The starting design was a 93-residue helical minibinder set against the transcriptional repressor SdpR. All structures and binding effects described here were computed, and only experiments could confirm them.

Target sequence: MNALFKALSHPVRRRIIAMLRAGPLASGDIAAGFDMSWPTITGHLNALKEAGLVSPEREGQTIRYRLEISAVEEAMAFLMDIAGTGETAQVLPVAQKEPRR

Starting binder: SKREKEALKALEKAWEKILKTGSEKAFRELFKTAKKYGYSKSIREGLLIVAFYALIGYKFDFEKALKKLSKEAKKKPEMTFKELFKIALDLAQ

Predicted starting complex, target first:
């Protein structure tokens, strides 16, 4: 549980997560959203992967990253634990957004 | 009131620490601070959910979120997690 929030403690990693809300992105597309080196961005992506927040998917020579729905479920369980309910949240299958336009 | 202004200031400080650090400790501090100032469990739970979504990139106005959660808690003092989740997403852009 702590590992997920530890990974989110870095503002660059939070911005990467925000970029991924709209769908998977190649690492090059993610890097293009920042003014920093490719190895630095790759390091952040690895930290997010190790925390279970993103998953890499190889497409030929390109790696695309997607936001993990299971990480949202884990975060919600943690928040309910903080609140002292002792119970897992009831509705977690797709928590990135519930669009109603 | 003076107590309400103190509560808002304290909660905004905890909120800003969450957005700056993303730490588990900051989330616990927000919940504890809201409890200290007498906010209901539903409001405290809602603030945690809003803070998590803010942390992952959703935009919120903290004072507006607190007012909305307080208003909804007046209507239904014990809201389910699903209800709080929906309120948080409706508040998000």
């Amino acid at each position: 549980m702590n590992a997920l929030f530890k990974a989110l403690s870095h503002p660059v990693r939070r911005r990467i997560i925000a970029m991924l809300r709209a769908g998977p992105l190649a690492s090059g597309d993610i890097a293009a959203g920042f003014d920093m080196s490719w190895p630095t961005i790759t390091g952040h992506l690895n930290a997010l992967k190790e925390a279970g927040l993103v998953s890499p998917e190889r497409e030929g020579q390109t790696i695309r990253y997607r936001l993990e729905i299971s990480a949202v479920e884990e975060a919600m369980a943690f928040l309910m634990d903080i609140a002292g309910t002792g119970e897992t949240a009831q509705v977690l299958p797709v928590a990135q957004k519930e669009p109603r336009r | 009131s003076k107590r309400e202004k103190e509560a808002l200031k304290a909660l905004e400080k905890a909120w800003e620490k969450i957005l700056k650090t993303g730490s588990e400790k900051a989330f616990r501090e927000l919940f504890k601070t809201a409890k200290k100032y007498g906010y209901s469990k539903s409001i405290r739970e809602g603030l945690l959910i809003v803070a998590f979504y803010a942390l992952i990139g959703y935009k919120f106005d903290f004072e507006k979120a607190l007012k909305k959660l307080s208003k909804e808690a007046k209507k239904k003092p014990e809201m389910t997690f699903k209800e709080l989740f929906k309120i948080a997403l409706d508040l998000a852009q």

The binder's second, third and fifth helices lay against a largely hydrophobic target helix bearing Met76, Leu79, Met80, Ile82 and Ala83. Binder Phe27 and Phe52 also reached target Phe5, while binder Leu19, Leu55, Ile56 and Tyr58 lined the stretch from target Leu8 to Arg21. Each design below introduced mutations into the template, the best binder up to that point.

## Design 1: p.Phe85Lys

Phe85, in the binder's fifth helix, rested on target Met76. With lysine, the modelled interface improved, and this became the template. Lys85 formed a salt bridge with target Glu73, suggesting that charge pairing suited this edge of the hydrophobic patch. Nearby, binder Glu45 and Ile49 gained contact with target Met80.

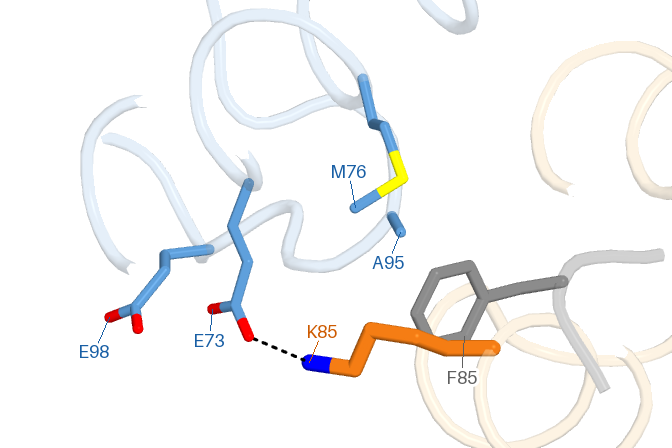
The p.Phe85Lys site, with the old side chain gray, the new one orange, and target residues, including Glu73 and Met76, blue. The close-ups each come from a single predicted structure, whose polar contacts are dashed; the text goes by what most predictions agree on, which may be fewer bonds.

## Design 2: p.Ile49Leu

Ile49, in the third helix, contacted target Met76 and Met80. Leucine was computed to be unfavorable. It kept only Met76, so moving the side chain's branch point probably spoiled the fit.

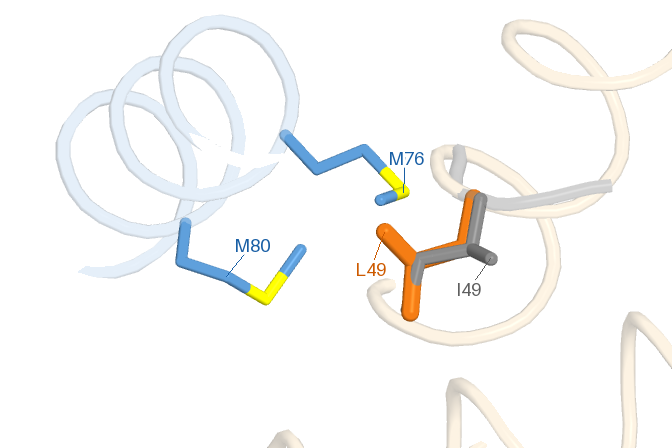
The p.Ile49Leu site with target Met76 and Met80.

## Design 3: p.Phe31Trp

Phe31, in the second helix, lay against target Ala83. The tryptophan variant was expected to be a weaker binder. Trp31 hydrogen-bonded to the Ala83 backbone and reached target Gly84 and Glu87, but binder Glu24 left target Phe5. The larger ring may have disturbed how its helix sat.

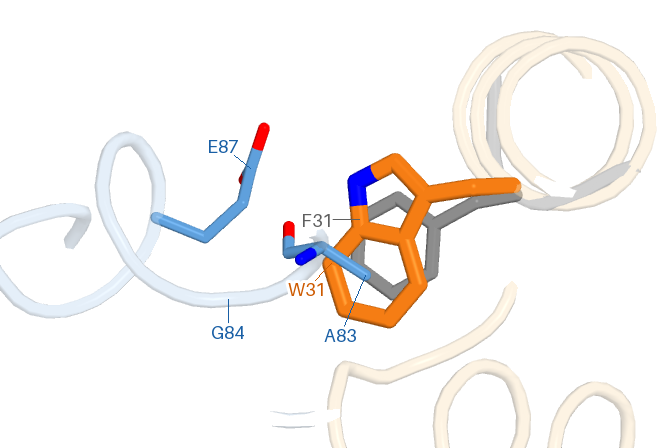
Overlaid poses for p.Phe31Trp, with target Ala83, Gly84 and Glu87.

## Design 4: p.Ile56Met

Ile56, ending the third helix, touched target Ile17 and Val72. The modelled interface deteriorated with methionine. Met56 kept both partners and added target Leu67, but ordering its more flexible chain may have outweighed that gain.

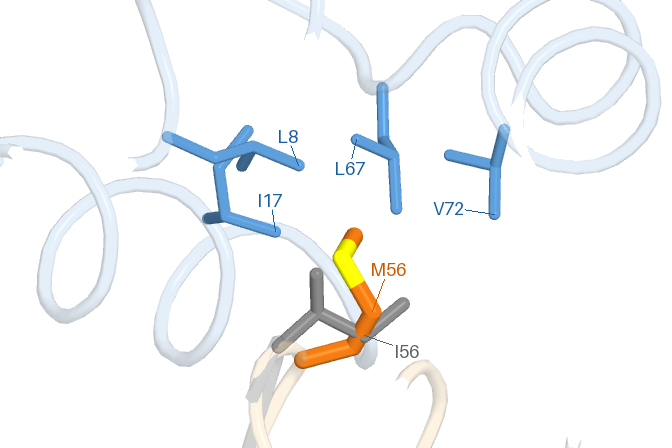
The p.Ile56Met site among target Leu8, Ile17, Leu67 and Val72.

## Design 5: p.Lys41Arg/p.Phe81Leu

Lys41, in the third helix, grazed target Ala83 and Gly84; Phe81, in the fifth, contacted target Met76 and Met80. The pair was predicted to be advantageous, and both mutations were kept. Arg41 settled against Ala83, Leu81 added target Ala77, and binder Lys35 gained a salt bridge with target Glu87. This design alone could not apportion the credit.

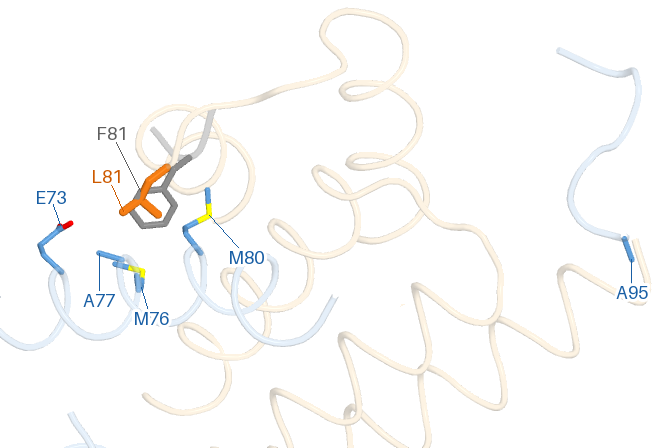
The p.Phe81Leu site with target Met76, Ala77 and Met80.

## Design 6: p.Phe60Val

Phe60, in a binder loop, had no lasting target contact. Valine was predicted to be damaging. It made no steady contact either, but binder Leu81 lost target Met76 and Ala77, hinting that the ring had supported the binder's shape.

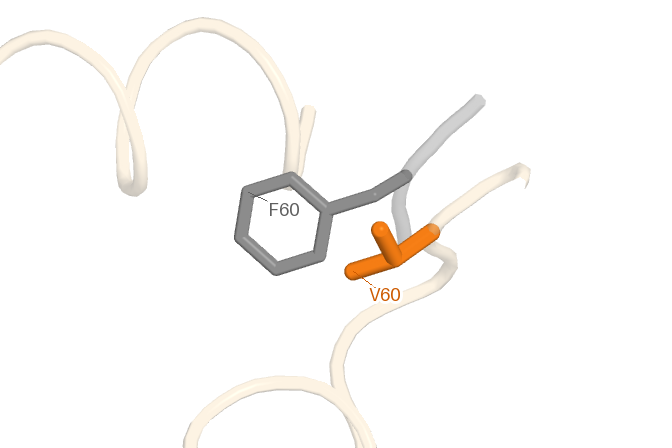
The p.Phe60Val site, with no target residue nearby.

## Design 7: p.Leu81Phe

Leu81 nestled against target Met76, Ala77 and Met80. Restoring phenylalanine made the modelled interface deteriorate sharply. Phe81 held only Met76, and binder Leu84 lost Met80. This reversal isolated the value of leucine, whose smaller side chain probably fitted closer to the target helix.

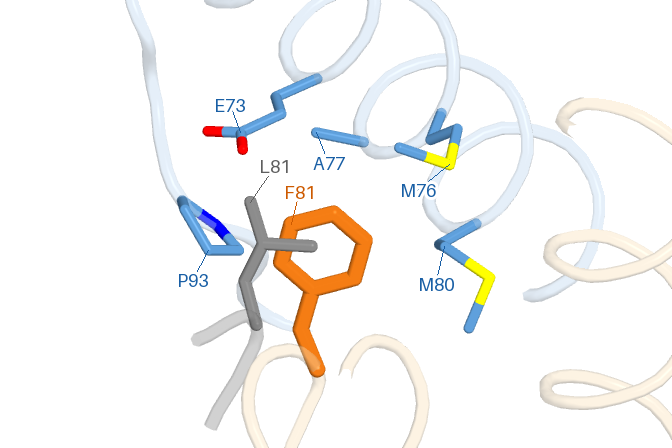
The p.Leu81Phe site with target Met76, Ala77 and Met80.

## Design 8: p.Lys25Glu/p.Leu81Phe

Lys25, in the second helix, had no steady target partner; Leu81 touched target Met76, Ala77 and Met80. A much weaker binder was expected from this pair. Glu25 stayed unengaged and Phe81 again kept only Met76, so the phenylalanine could have sufficed to explain the result.

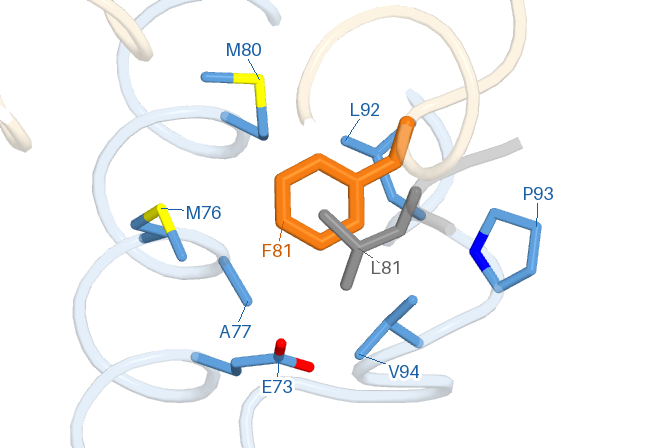
The p.Leu81Phe site beside target Glu73, Met76, Ala77 and Met80.

## Design 9: p.Glu45Gln

Glu45, in the third helix, leaned on target Met80. Glutamine was computed to be favorable and joined the template. It preserved that contact and hydrogen-bonded to the Met80 backbone. The likely advantage was that an amide can donate to a backbone carbonyl, whereas a carboxylate cannot.

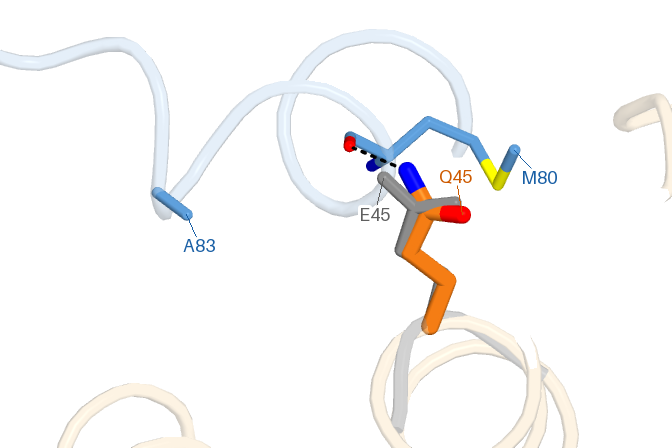
The p.Glu45Gln site with target Met80 and Ala83.

## Design 10: p.Arg41Lys

Arg41 now only brushed target Met80, Ala83 and Gly84. Lysine was predicted to be tolerated, without gain, so arginine stayed. Lys41 contacted target Glu87, but the two basic residues seemed interchangeable here.

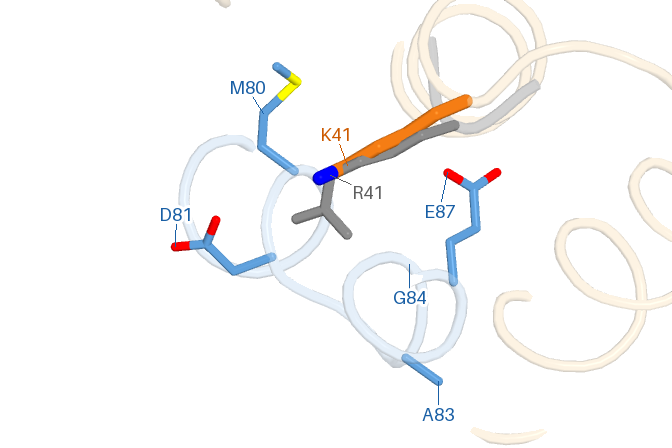
The p.Arg41Lys site with target Met80, Ala83, Gly84 and Glu87.

## Design 11: p.Ile49Tyr

Ile49 sat against target Met76 and Met80. Tyrosine was computed to be strongly unfavorable. It touched both methionines, but the pose shifted, Gln45 lost its hydrogen bond, and binder Leu81 and Leu84 lost methionine contacts. The ring was probably too bulky.

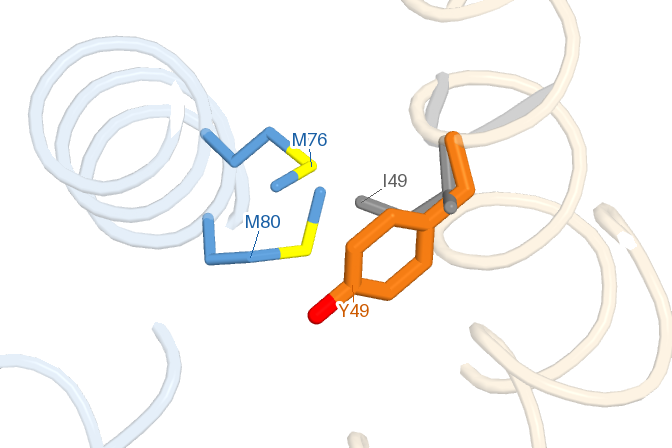
Overlaid poses for p.Ile49Tyr, with target Met76 and Met80.

## Design 12: p.Ala73Val/p.Leu81Phe

Ala73, in the binder's fourth helix, skimmed target Arg100; Leu81 contacted target Met76, Ala77 and Met80. Together the mutations were predicted to be highly damaging. Val73 had no steady partner, and Phe81 retained both methionines but again missed Ala77. Phenylalanine was the likelier cause, though valine was never tested alone.

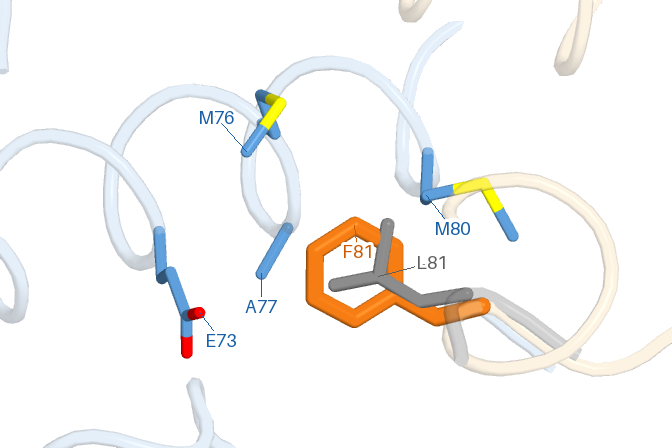
Overlaid poses for p.Leu81Phe, with target Met76, Ala77 and Met80.

## Design 13: p.Thr21Leu

Thr21, ending the first helix, made glancing contact with target Ser9 and Arg14. Leucine left the modelled interface about as good as before and was not kept. It grazed the same polar residues, apparently finding little to bury.

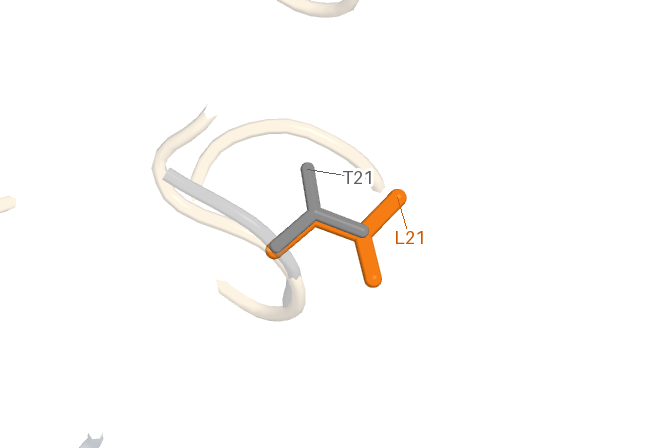
The p.Thr21Leu site, with no target residue close enough to draw.

## Design 14: p.Arg41Thr

Arg41 lay just within reach of target Met80, Ala83 and Gly84. Threonine was computed to be neutral, and the template stood. Thr41 still brushed Ala83 and Gly84, suggesting that positive charge was dispensable here.

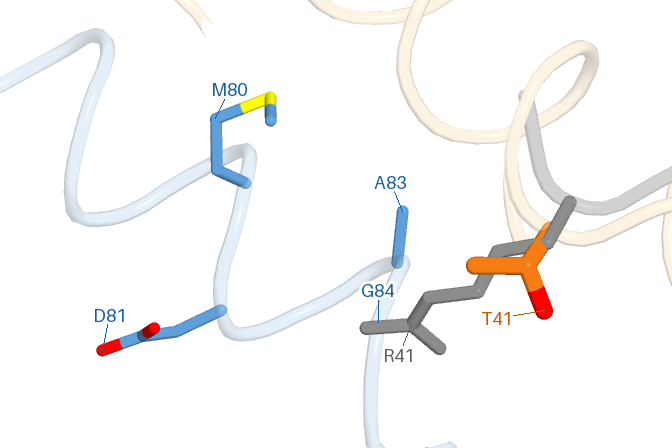
The p.Arg41Thr site with target Met80, Asp81, Ala83 and Gly84.

## Design 15: p.Ile43Val

Ile43, in the third helix, lacked a steady target contact. Predicted binding hardly changed with valine, which was not adopted. Val43 was equally unengaged, so the missing carbon presumably mattered little.

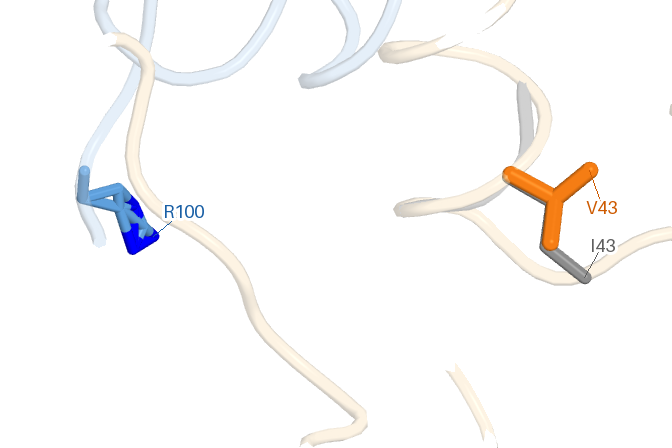
The p.Ile43Val site with target Arg100.

## Design 16: p.Phe27Lys/p.Ile56Arg

Phe27, in the second helix, covered target Phe5 and Leu79, while Ile56 met target Ile17. This variant was expected to be a far weaker binder. It could not be placed reliably, leaving its contacts unknown. Charges facing hydrophobic surfaces were a plausible cause, but neither mutation was isolated.

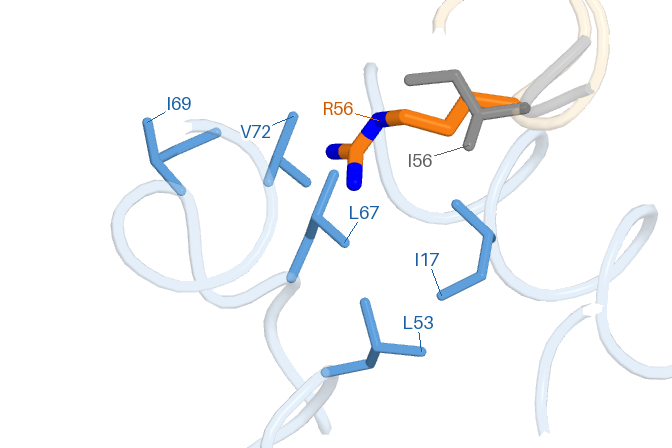
The p.Ile56Arg site laid onto the template's pose, near target Ile17, Leu67 and Val72.

## Design 17: p.Thr21His

Thr21 lightly touched target Ser9 and Arg14. Histidine was predicted to be tolerated but no better, so threonine remained. His21 grazed those residues and target Leu8, again suggesting a permissive rim position.

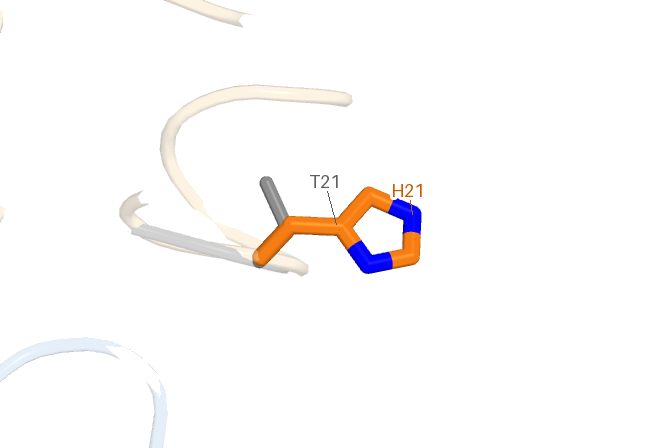
Overlaid poses for p.Thr21His, with no target residue close enough to draw.

## Design 18: p.Gly22Arg/p.Pro77Glu

Both sites lay in binder loops: Gly22 skirted target Phe5, Leu8 and Arg14, and Pro77 had no steady partner. The modelled interface deteriorated greatly. Arg22 pressed against target Ser9 and Arg14, Glu77 stayed unengaged, and binder Leu19 and Gln45 lost their hydrogen bonds to the target. Repulsion between the arginines may have contributed, though replacing glycine or proline could also have altered the loops.

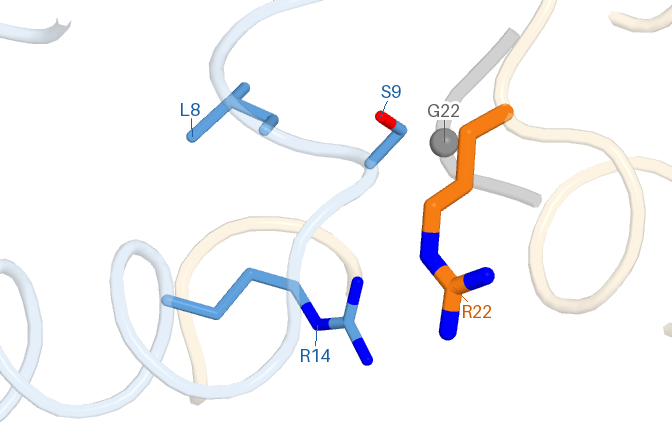
The p.Gly22Arg site with target Leu8, Ser9 and Arg14.

## What the predictions favored

The best binder was design 9, carrying p.Lys41Arg/p.Glu45Gln/p.Phe81Leu/p.Phe85Lys. Its interface was modelled with confidence, and it was expected to be a much stronger binder than the starting design.

Final binder: SKREKEALKALEKAWEKILKTGSEKAFRELFKTAKKYGYSRSIRQGLLIVAFYALIGYKFDFEKALKKLSKEAKKKPEMTLKELKKIALDLAQ

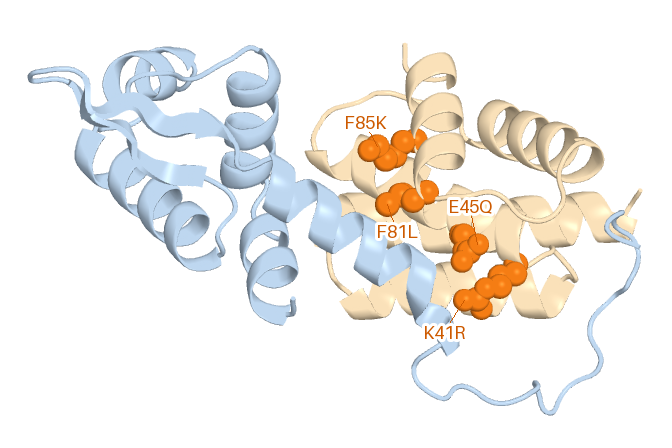
The final complex, with the target pale blue, the binder pale orange and side chains differing from the start as orange spheres.

The predictions favored a closely fitted hydrophobic face. Binder Phe27 and Phe52 covered target Phe5 and Leu79, although Phe52 was never varied. Around target Met76 and Met80, the preferred binder residues were isoleucine at 49 and leucine at 81, while isoleucine at 56 suited target Ile17. Polar residues helped where they found partners: lysine at 85 for target Glu73, and glutamine at 45 for the target's Met80 backbone. Binder positions 21, 41 and 43 accepted the substitutions tried.

The predictions disfavored aromatic rings at binder positions 49 and 81, tryptophan at 31, methionine at 56 and shrinking Phe60; extra contacts alone were no guarantee of improvement. On the less direct evidence of paired mutations, they also argued against charges at binder positions 27 and 56, and against a positive side chain beside target Arg14.